Designing a nanobody against a BACON domain-containing protein

The target is a BACON domain-containing protein from Bacteroidota, and the sequence shown may be just one domain of it.

Target sequence: MWKYFMIILTAMCCVCCKEKNTLPLKISTRQIEVAKAGGEYNVTITGDKWWLLPYVMIDRKYIDEVKVSYEGEGNKKLPVKIEGEWFTLLQKDNETLYIKIAGNDTGKDRTLLILLQSYNYFPDVLVIQKGK

Starting nanobody sequence: QVQLQESGGGLVQAGGSLRLSCAASGTISKILVMGWYRQAPGKEREFVAAIDSKGSAIYADSVKGRFTISRDNAKNTVYLQMNSLKPEDTAVYYCAVLVIDVDTGTKTLYWGQGTQVTVSS

Predicted starting complex, target first:
Amino acid sequence: MWKYFMIILTAMCCVCCKEKNTLPLKISTRQIEVAKAGGEYNVTITGDKWWLLPYVMIDRKYIDEVKVSYEGEGNKKLPVKIEGEWFTLLQKDNETLYIKIAGNDTGKDRTLLILLQSYNYFPDVLVIQKGK
Amino acid sequence: QVQLQESGGGLVQAGGSLRLSCAASGTISKILVMGWYRQAPGKEREFVAAIDSKGSAIYADSVKGRFTISRDNAKNTVYLQMNSLKPEDTAVYYCAVLVIDVDTGTKTLYWGQGTQVTVSS
């Protein structure tokens, strides 16, 4: 019992202190639980400029072969929309990440990790979808 | 477990150019983003530029049009071409790389030791 208590306190203290002391953004949720049927969600992100990275993790595997739509010119453009087989991610405006999740017919739970950047800060949003 | 080696700093006259390089080595799963930051004496560290592995770049407004970031994925190296340098560009320039462990999803931001850039009037 005490060894789990020590581990939890150490991890919570380090994570909370670092995120609270160095976090330049306010993100309304870092984790979204999605039913088998799917759904649509908005995450509010304020405090500074942020943008999508053009990759995701699906079931803890790095995936960079996703359809990415950009805004801007030349090599100075940023991802604003990412489309996969069962998800759509969209920066709707400067404060809103829109997430659409399709129904899960695989019979297995699945995860999507959405990767973000704000200068030297790299937050993420985890989507967990039930398979049953 | 990731080491960053910066080079290319130095002393230059206003209006001149410098090219910074930073090579990443060691045990590297996947580098997602490489970037440059700078810190002038008495100021906070500020963003200069970043580039992802697909070549998309973003710049601070103060360097837009004068600085160009580029990356060689095969060499795990990021470059900063700095043209039309001004005295206010004087700072220690730091390389940073974001690495993701492709098996766990853990993200780690590594920082270089810094290289001095001095722009004289």

The site spans several strands and loops of the target. It includes aromatic residues such as Trp51, Tyr55, Tyr62, Tyr119 and Phe122, aliphatic ones such as Leu53 and Leu78, and charged ones such as Lys49, Asp64 and Asp124. Residues are numbered sequentially along each chain, not by an antibody numbering scheme.

Every structure and every effect on binding described here comes from a computer model, and none has been measured. Each variant is built on the best design so far, called the parent, and compared with it.

1. Does editing the binder's Ile58 to Val, in CDR2, increase predicted binding, decrease it or leave it unchanged? It increases it. Ile58 lies against the target's Lys49, Trp51 and Leu78. Valine, one carbon smaller, gives up Lys49 but keeps the two hydrophobic partners, which suggests that a compact side chain fits them better. Elsewhere, the binder's Glu44 gains contact with the target's Lys20. This variant becomes the parent.

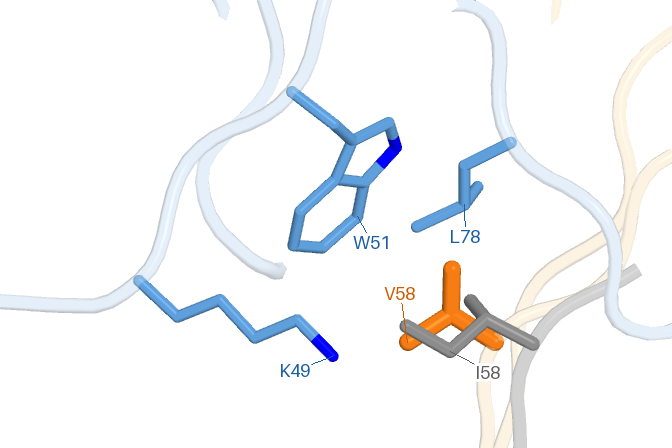
Ile58 to Val beside the target's Lys49, Trp51 and Leu78, with the old side chain gray, the new one orange and target residues blue. In every panel, a dashed line is a polar contact in that particular model; the text goes by what most predictions agree on, which may be fewer bonds.

2. Is a variant with Ser53 to Val in CDR2 and Lys107 to Tyr in CDR3 a predicted improvement? No, it is a large step backward. Ser53 hydrogen-bonds to the target's Tyr55 through both backbone and side chain, whereas valine only rests against it. Lys107 forms a salt bridge with the target's Asp124 and a hydrogen bond to the backbone of its Phe122. Tyrosine hydrogen-bonds to Asp124 and meets the target's Leu115, but has no positive charge. Either edit could be responsible, and both are dropped.

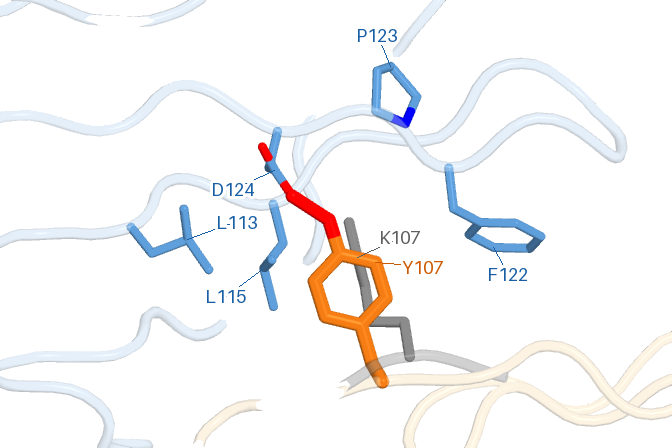
Lys107 to Tyr, with the target's Leu113, Leu115, Phe122, Pro123 and Asp124.

3. With Asp52 to Thr in CDR2, does the binder retain less predicted affinity than the parent? No, it retains about the same. Both side chains sit against the target's Pro54, so this contact seems not to need a negative charge. The parent keeps Asp52.

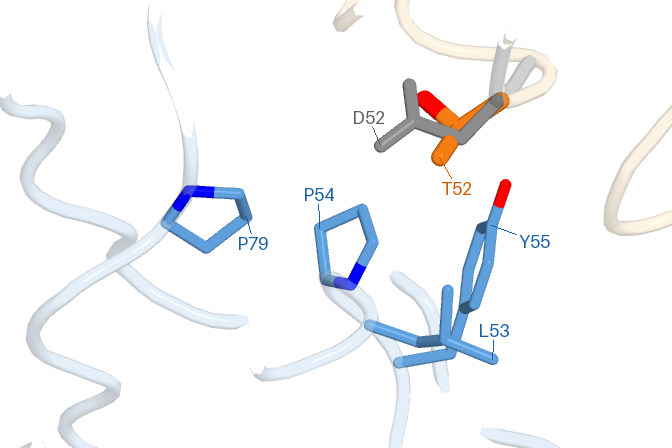
Asp52 to Thr, with the target's Leu53, Pro54, Tyr55 and Pro79.

4. Can a variant with Leu98 to Asp in CDR3 out-bind the parent in the model? No, it falls far short. Leu98 presses against the ring of the target's Phe122. With aspartate, the model cannot place the binder reliably, so the new contacts are unknown. A likely cause is the cost of stripping water from a charged group beside a nonpolar ring. Leu98 stays.

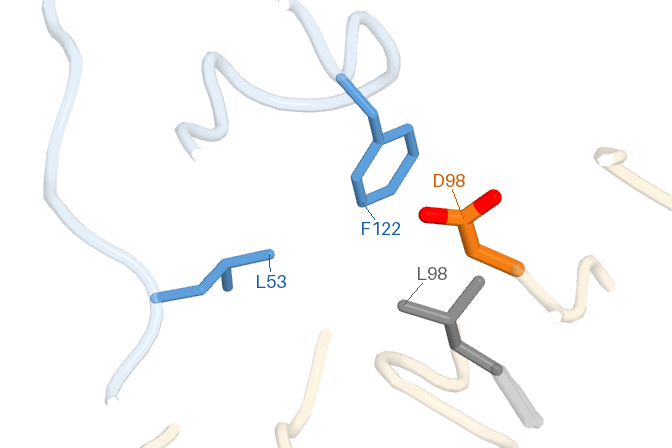
Leu98 to Asp, with the target's Leu53 and Phe122.

5. After Ser53 to Arg and Tyr59 to His, both in CDR2, is the binder expected to hold the target more or less tightly? Apparently neither. Arginine loses serine's side-chain hydrogen bond to the target's Tyr55, but keeps the backbone one and lies against that residue. Histidine gives up Tyr59's contact with the target's Lys76 and only grazes its Asn75. Both positions may be fairly tolerant, or the effects may cancel. Neither edit is kept.

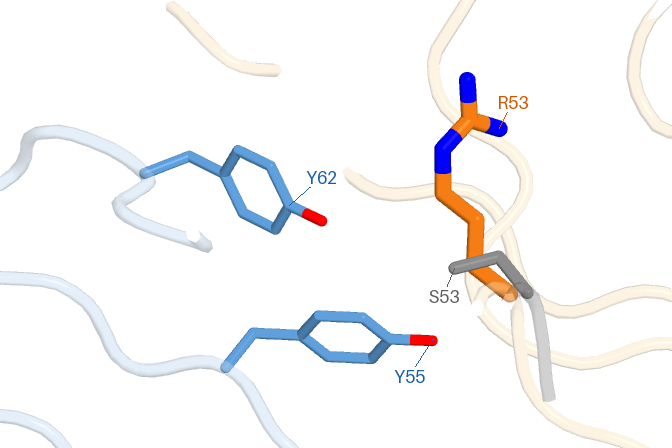
Ser53 to Arg, with the target's Tyr55 and Tyr62.

6. How would Ile100 to Val and Val102 to Phe, both in CDR3, change predicted engagement with the target? They leave it about the same. The shorter residue at position 100 keeps the target's Met57 but loses its Leu115, which the binder's Lys107 now touches. Phe102 meets the target's Tyr62, as valine does. These hydrophobic contacts appear to allow some change in size. The parent stands.

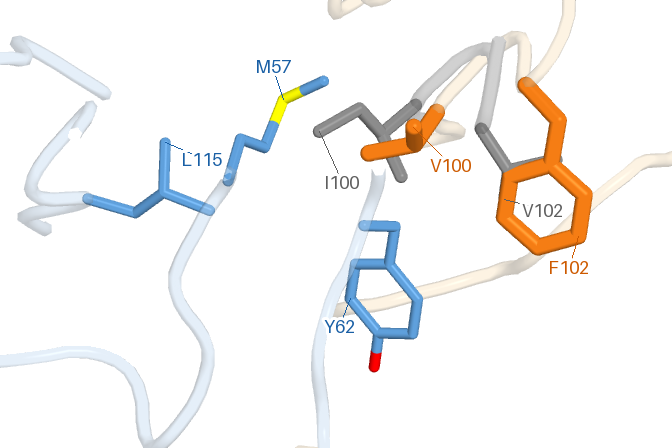
Ile100 to Val and Val102 to Phe, with the target's Met57, Tyr62 and Leu115.

7. Does Lys107 to Thr in CDR3 raise predicted binding, lower it or leave it alone? It lowers it sharply. Lysine's long, charged side chain reaches the target's Asp124 and the backbone of its Phe122, while threonine makes no lasting contact with the target. The binder's Glu44, Ala57 and Tyr59 lose contacts too. This single edit points to Lys107 as an anchor, and its loss could be enough to explain variant 2. The lysine stays.

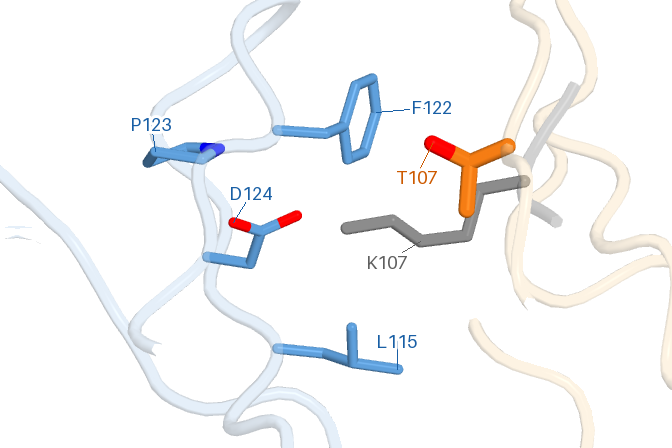
Lys107 to Thr, with the target's Leu115, Phe122, Pro123 and Asp124.

8. Is Asp103 to Asn in CDR3 a predicted improvement over the parent? No, it is on par. Both residues merely brush the target's Arg60, so removing the negative charge probably costs little in this pose. The edit is not kept.

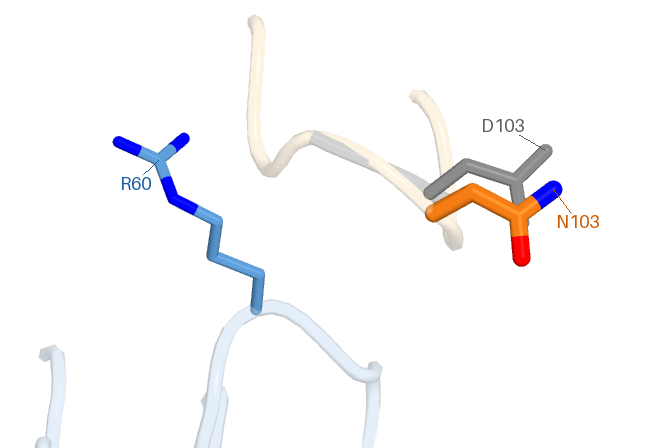
Asp103 to Asn, with the target's Arg60.

9. With Ala57 to Asp in CDR2 and Lys107 to Val in CDR3, does the binder retain less predicted affinity? Yes, far less. Ala57 sits against the target's Asn75 and shares a backbone hydrogen bond with it, whereas aspartate only skims the target's Lys76, Lys77 and Leu78. Val107, like threonine before it, finds no stable partner. Losing the lysine could account for the whole drop, so Asp57 cannot be judged separately. Both edits are dropped.

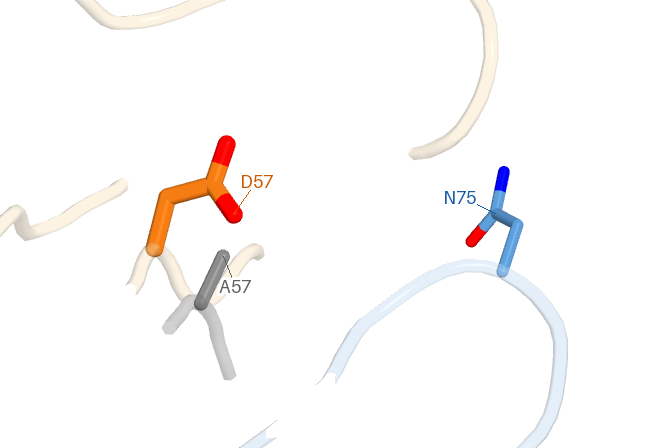
Ala57 to Asp, with the target's Asn75.

10. Can a variant with Ala57 to Leu in CDR2 out-bind the parent in the model? Yes, it can. The backbone hydrogen bond from position 57 moves from the target's Asn75 to its Lys77. Meanwhile, the binder's Ser56 loses its bond to that lysine's backbone, and its Tyr59 and Val33 leave the target's Lys76 and Gln117, respectively. Leucine may seat CDR2 differently, but the contacts do not clearly explain the gain. This variant becomes the parent, carrying Leu57 and Val58.

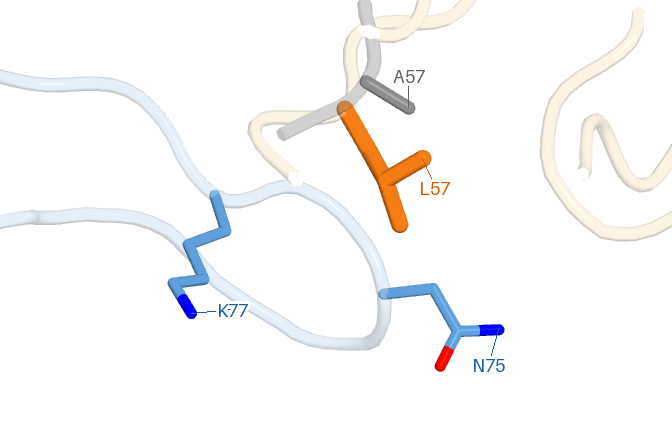
Ala57 to Leu, with the target's Asn75 and Lys77.

11. After Val33 to Ala in CDR1, is the binder expected to hold the target more or less tightly? Much less tightly. Valine nestles against the target's Leu53 and Phe122, and alanine hardly reaches either. Removing two methyl groups probably leaves a gap in this hydrophobic patch. Val33 stays.

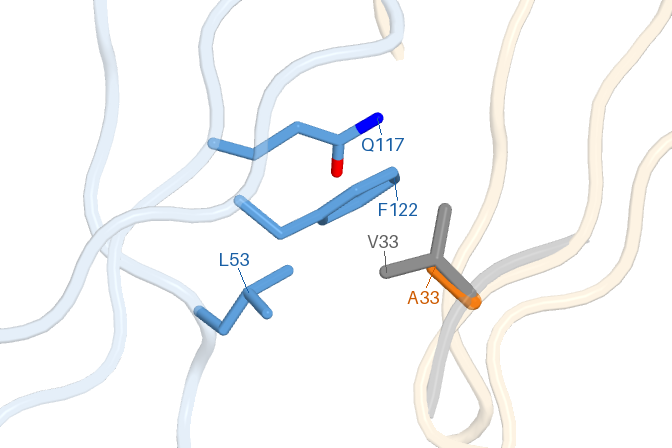
Val33 to Ala, with the old binder laid onto the new pose and the target's Leu53, Gln117 and Phe122 drawn.

12. How would Val58 to Trp in CDR2 change predicted engagement? It weakens it greatly. Tryptophan keeps the target's Trp51 and Leu78 and reaches its Lys49, as the original isoleucine does, so lost contacts are not the explanation. With valine ahead of both larger residues, the likely reason is that this spot has little room. Val58 stays.

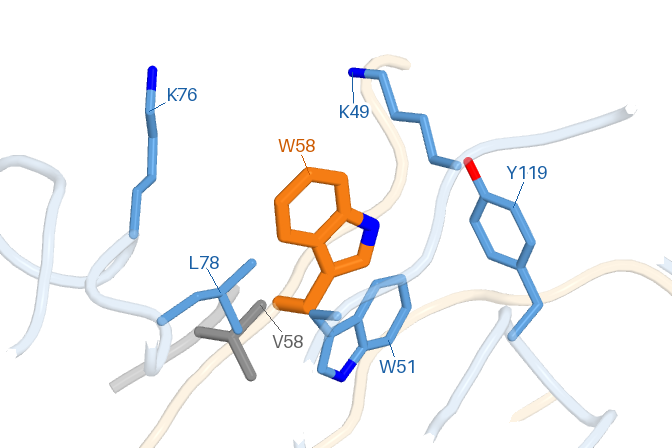
Val58 to Trp, with the target's Lys49, Trp51, Lys76, Leu78 and Tyr119.

13. Do Leu98 to Val and Val102 to Phe, both in CDR3, increase predicted binding, decrease it or leave it unchanged? They decrease it greatly. Position 98 still meets the target's Phe122, and position 102 its Tyr62. However, the binder's Leu109 loses Phe122, and new contacts with the target's Gln117 and Arg60 do not make up the difference. Since Phe102 is tolerated in variant 6, the shorter Val98 is the likelier cause, though neither edit is tested alone. Both are dropped.

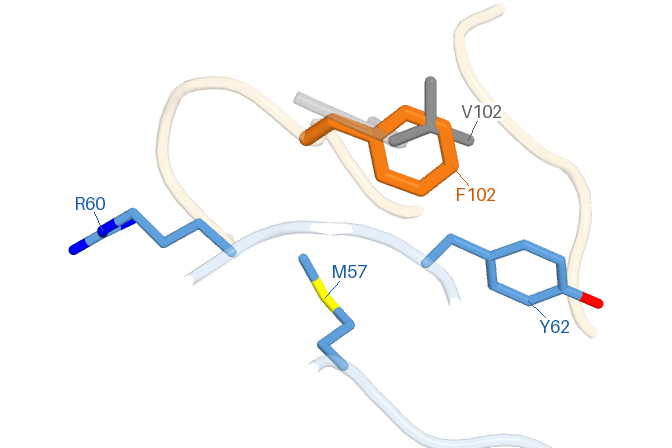
Val102 to Phe, with the target's Met57, Arg60 and Tyr62.

14. Is Leu32 to Phe in CDR1 a predicted improvement over the parent? No, it is about level. Both residues lie against the target's Tyr55 and Tyr62 and make a backbone hydrogen bond to Tyr55, so the extra ring seems to add little. The binder's Lys54 gains a salt bridge with the target's Asp64, and its Val102 a backbone bond with Tyr62, without a clear benefit. The parent is unchanged.

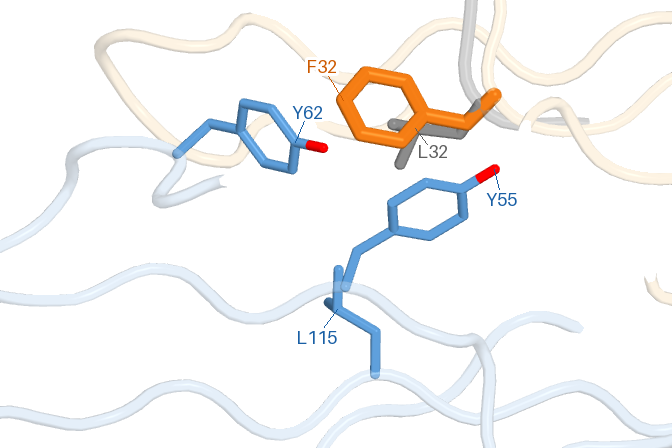
Leu32 to Phe, with the target's Tyr55, Tyr62 and Leu115.

15. With Thr104 to Asp in CDR3, does the binder retain less predicted affinity? No, it retains about the same. Threonine only grazes the target's Met57. Aspartate also grazes the target's Arg60 but forms no salt bridge, so the added charge apparently goes unused. The edit is not kept.

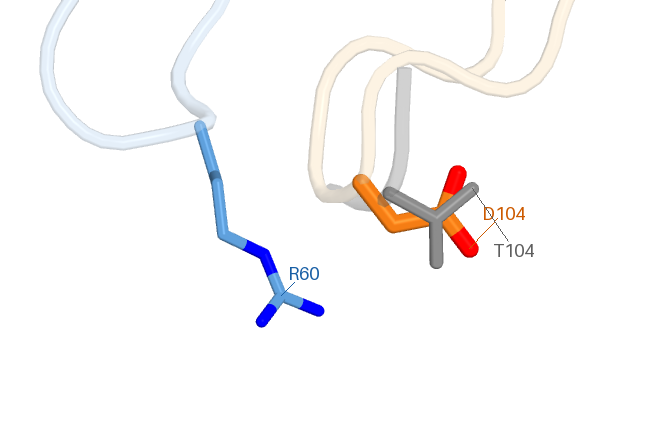
Thr104 to Asp, with the target's Arg60.

16. Can a variant with Leu32 to Asn in CDR1 and Ser53 to Thr in CDR2 out-bind the parent in the model? Yes, it can. Asn32 keeps the backbone hydrogen bond to the target's Tyr55 but gives up leucine's contacts with Tyr55 and Tyr62, and the binder's Ile31 now rests on both. Ser53 has only slight contact with Tyr55 in this parent, whereas Thr53 hydrogen-bonds to it through backbone and side chain. The binder's Lys54 also trades a backbone contact with the target's Asp64 for a salt bridge, while its Ile100 leaves the target's Met57. Better pairing with Tyr55 may explain the gain, but neither edit can be credited alone. Both are kept.

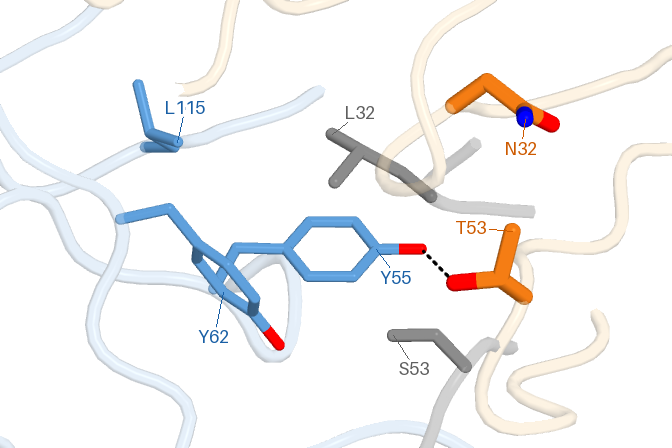
Leu32 to Asn and Ser53 to Thr, with the target's Tyr55, Tyr62 and Leu115.

The best design overall is variant 16, which carries Leu32 to Asn, Ser53 to Thr, Ala57 to Leu and Ile58 to Val. It is predicted to bind far better than the starting nanobody, and its interface is modelled with confidence.

Final sequence: QVQLQESGGGLVQAGGSLRLSCAASGTISKINVMGWYRQAPGKEREFVAAIDTKGSLVYADSVKGRFTISRDNAKNTVYLQMNSLKPEDTAVYYCAVLVIDVDTGTKTLYWGQGTQVTVSS

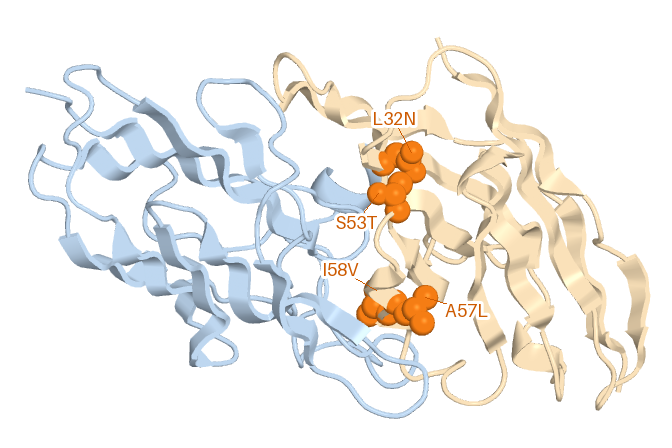
The whole final complex, with the target pale blue, the binder pale orange and side chains that differ from the start as orange spheres.

The predictions favor a binder that covers the target's Phe122 with well-fitted hydrophobic side chains, here Val33, Leu98 and Leu109. They also favor a long, positive side chain at binder position 107, where lysine reaches the target's Asp124 and the backbone of its Phe122. In CDR2, they prefer a compact valine at 58 against the target's Trp51 and Leu78, and leucine over alanine at 57.

At the target's Tyr55, the favored arrangement pairs the binder's Asn32 and Thr53 as hydrogen-bond partners, with its Ile31 against the ring. The binder's framework residues Tyr37 and Phe47 meet the target's Tyr119 in both the starting and final models, but their importance is untested. Binder positions 52, 103 and 104 tolerate the polar swaps tried, with no predicted gain.

The predictions argue against replacing Lys107 with an uncharged residue, shrinking Val33, putting a negative charge at 98 or crowding position 58 with a large ring, and less firmly against shortening Leu98.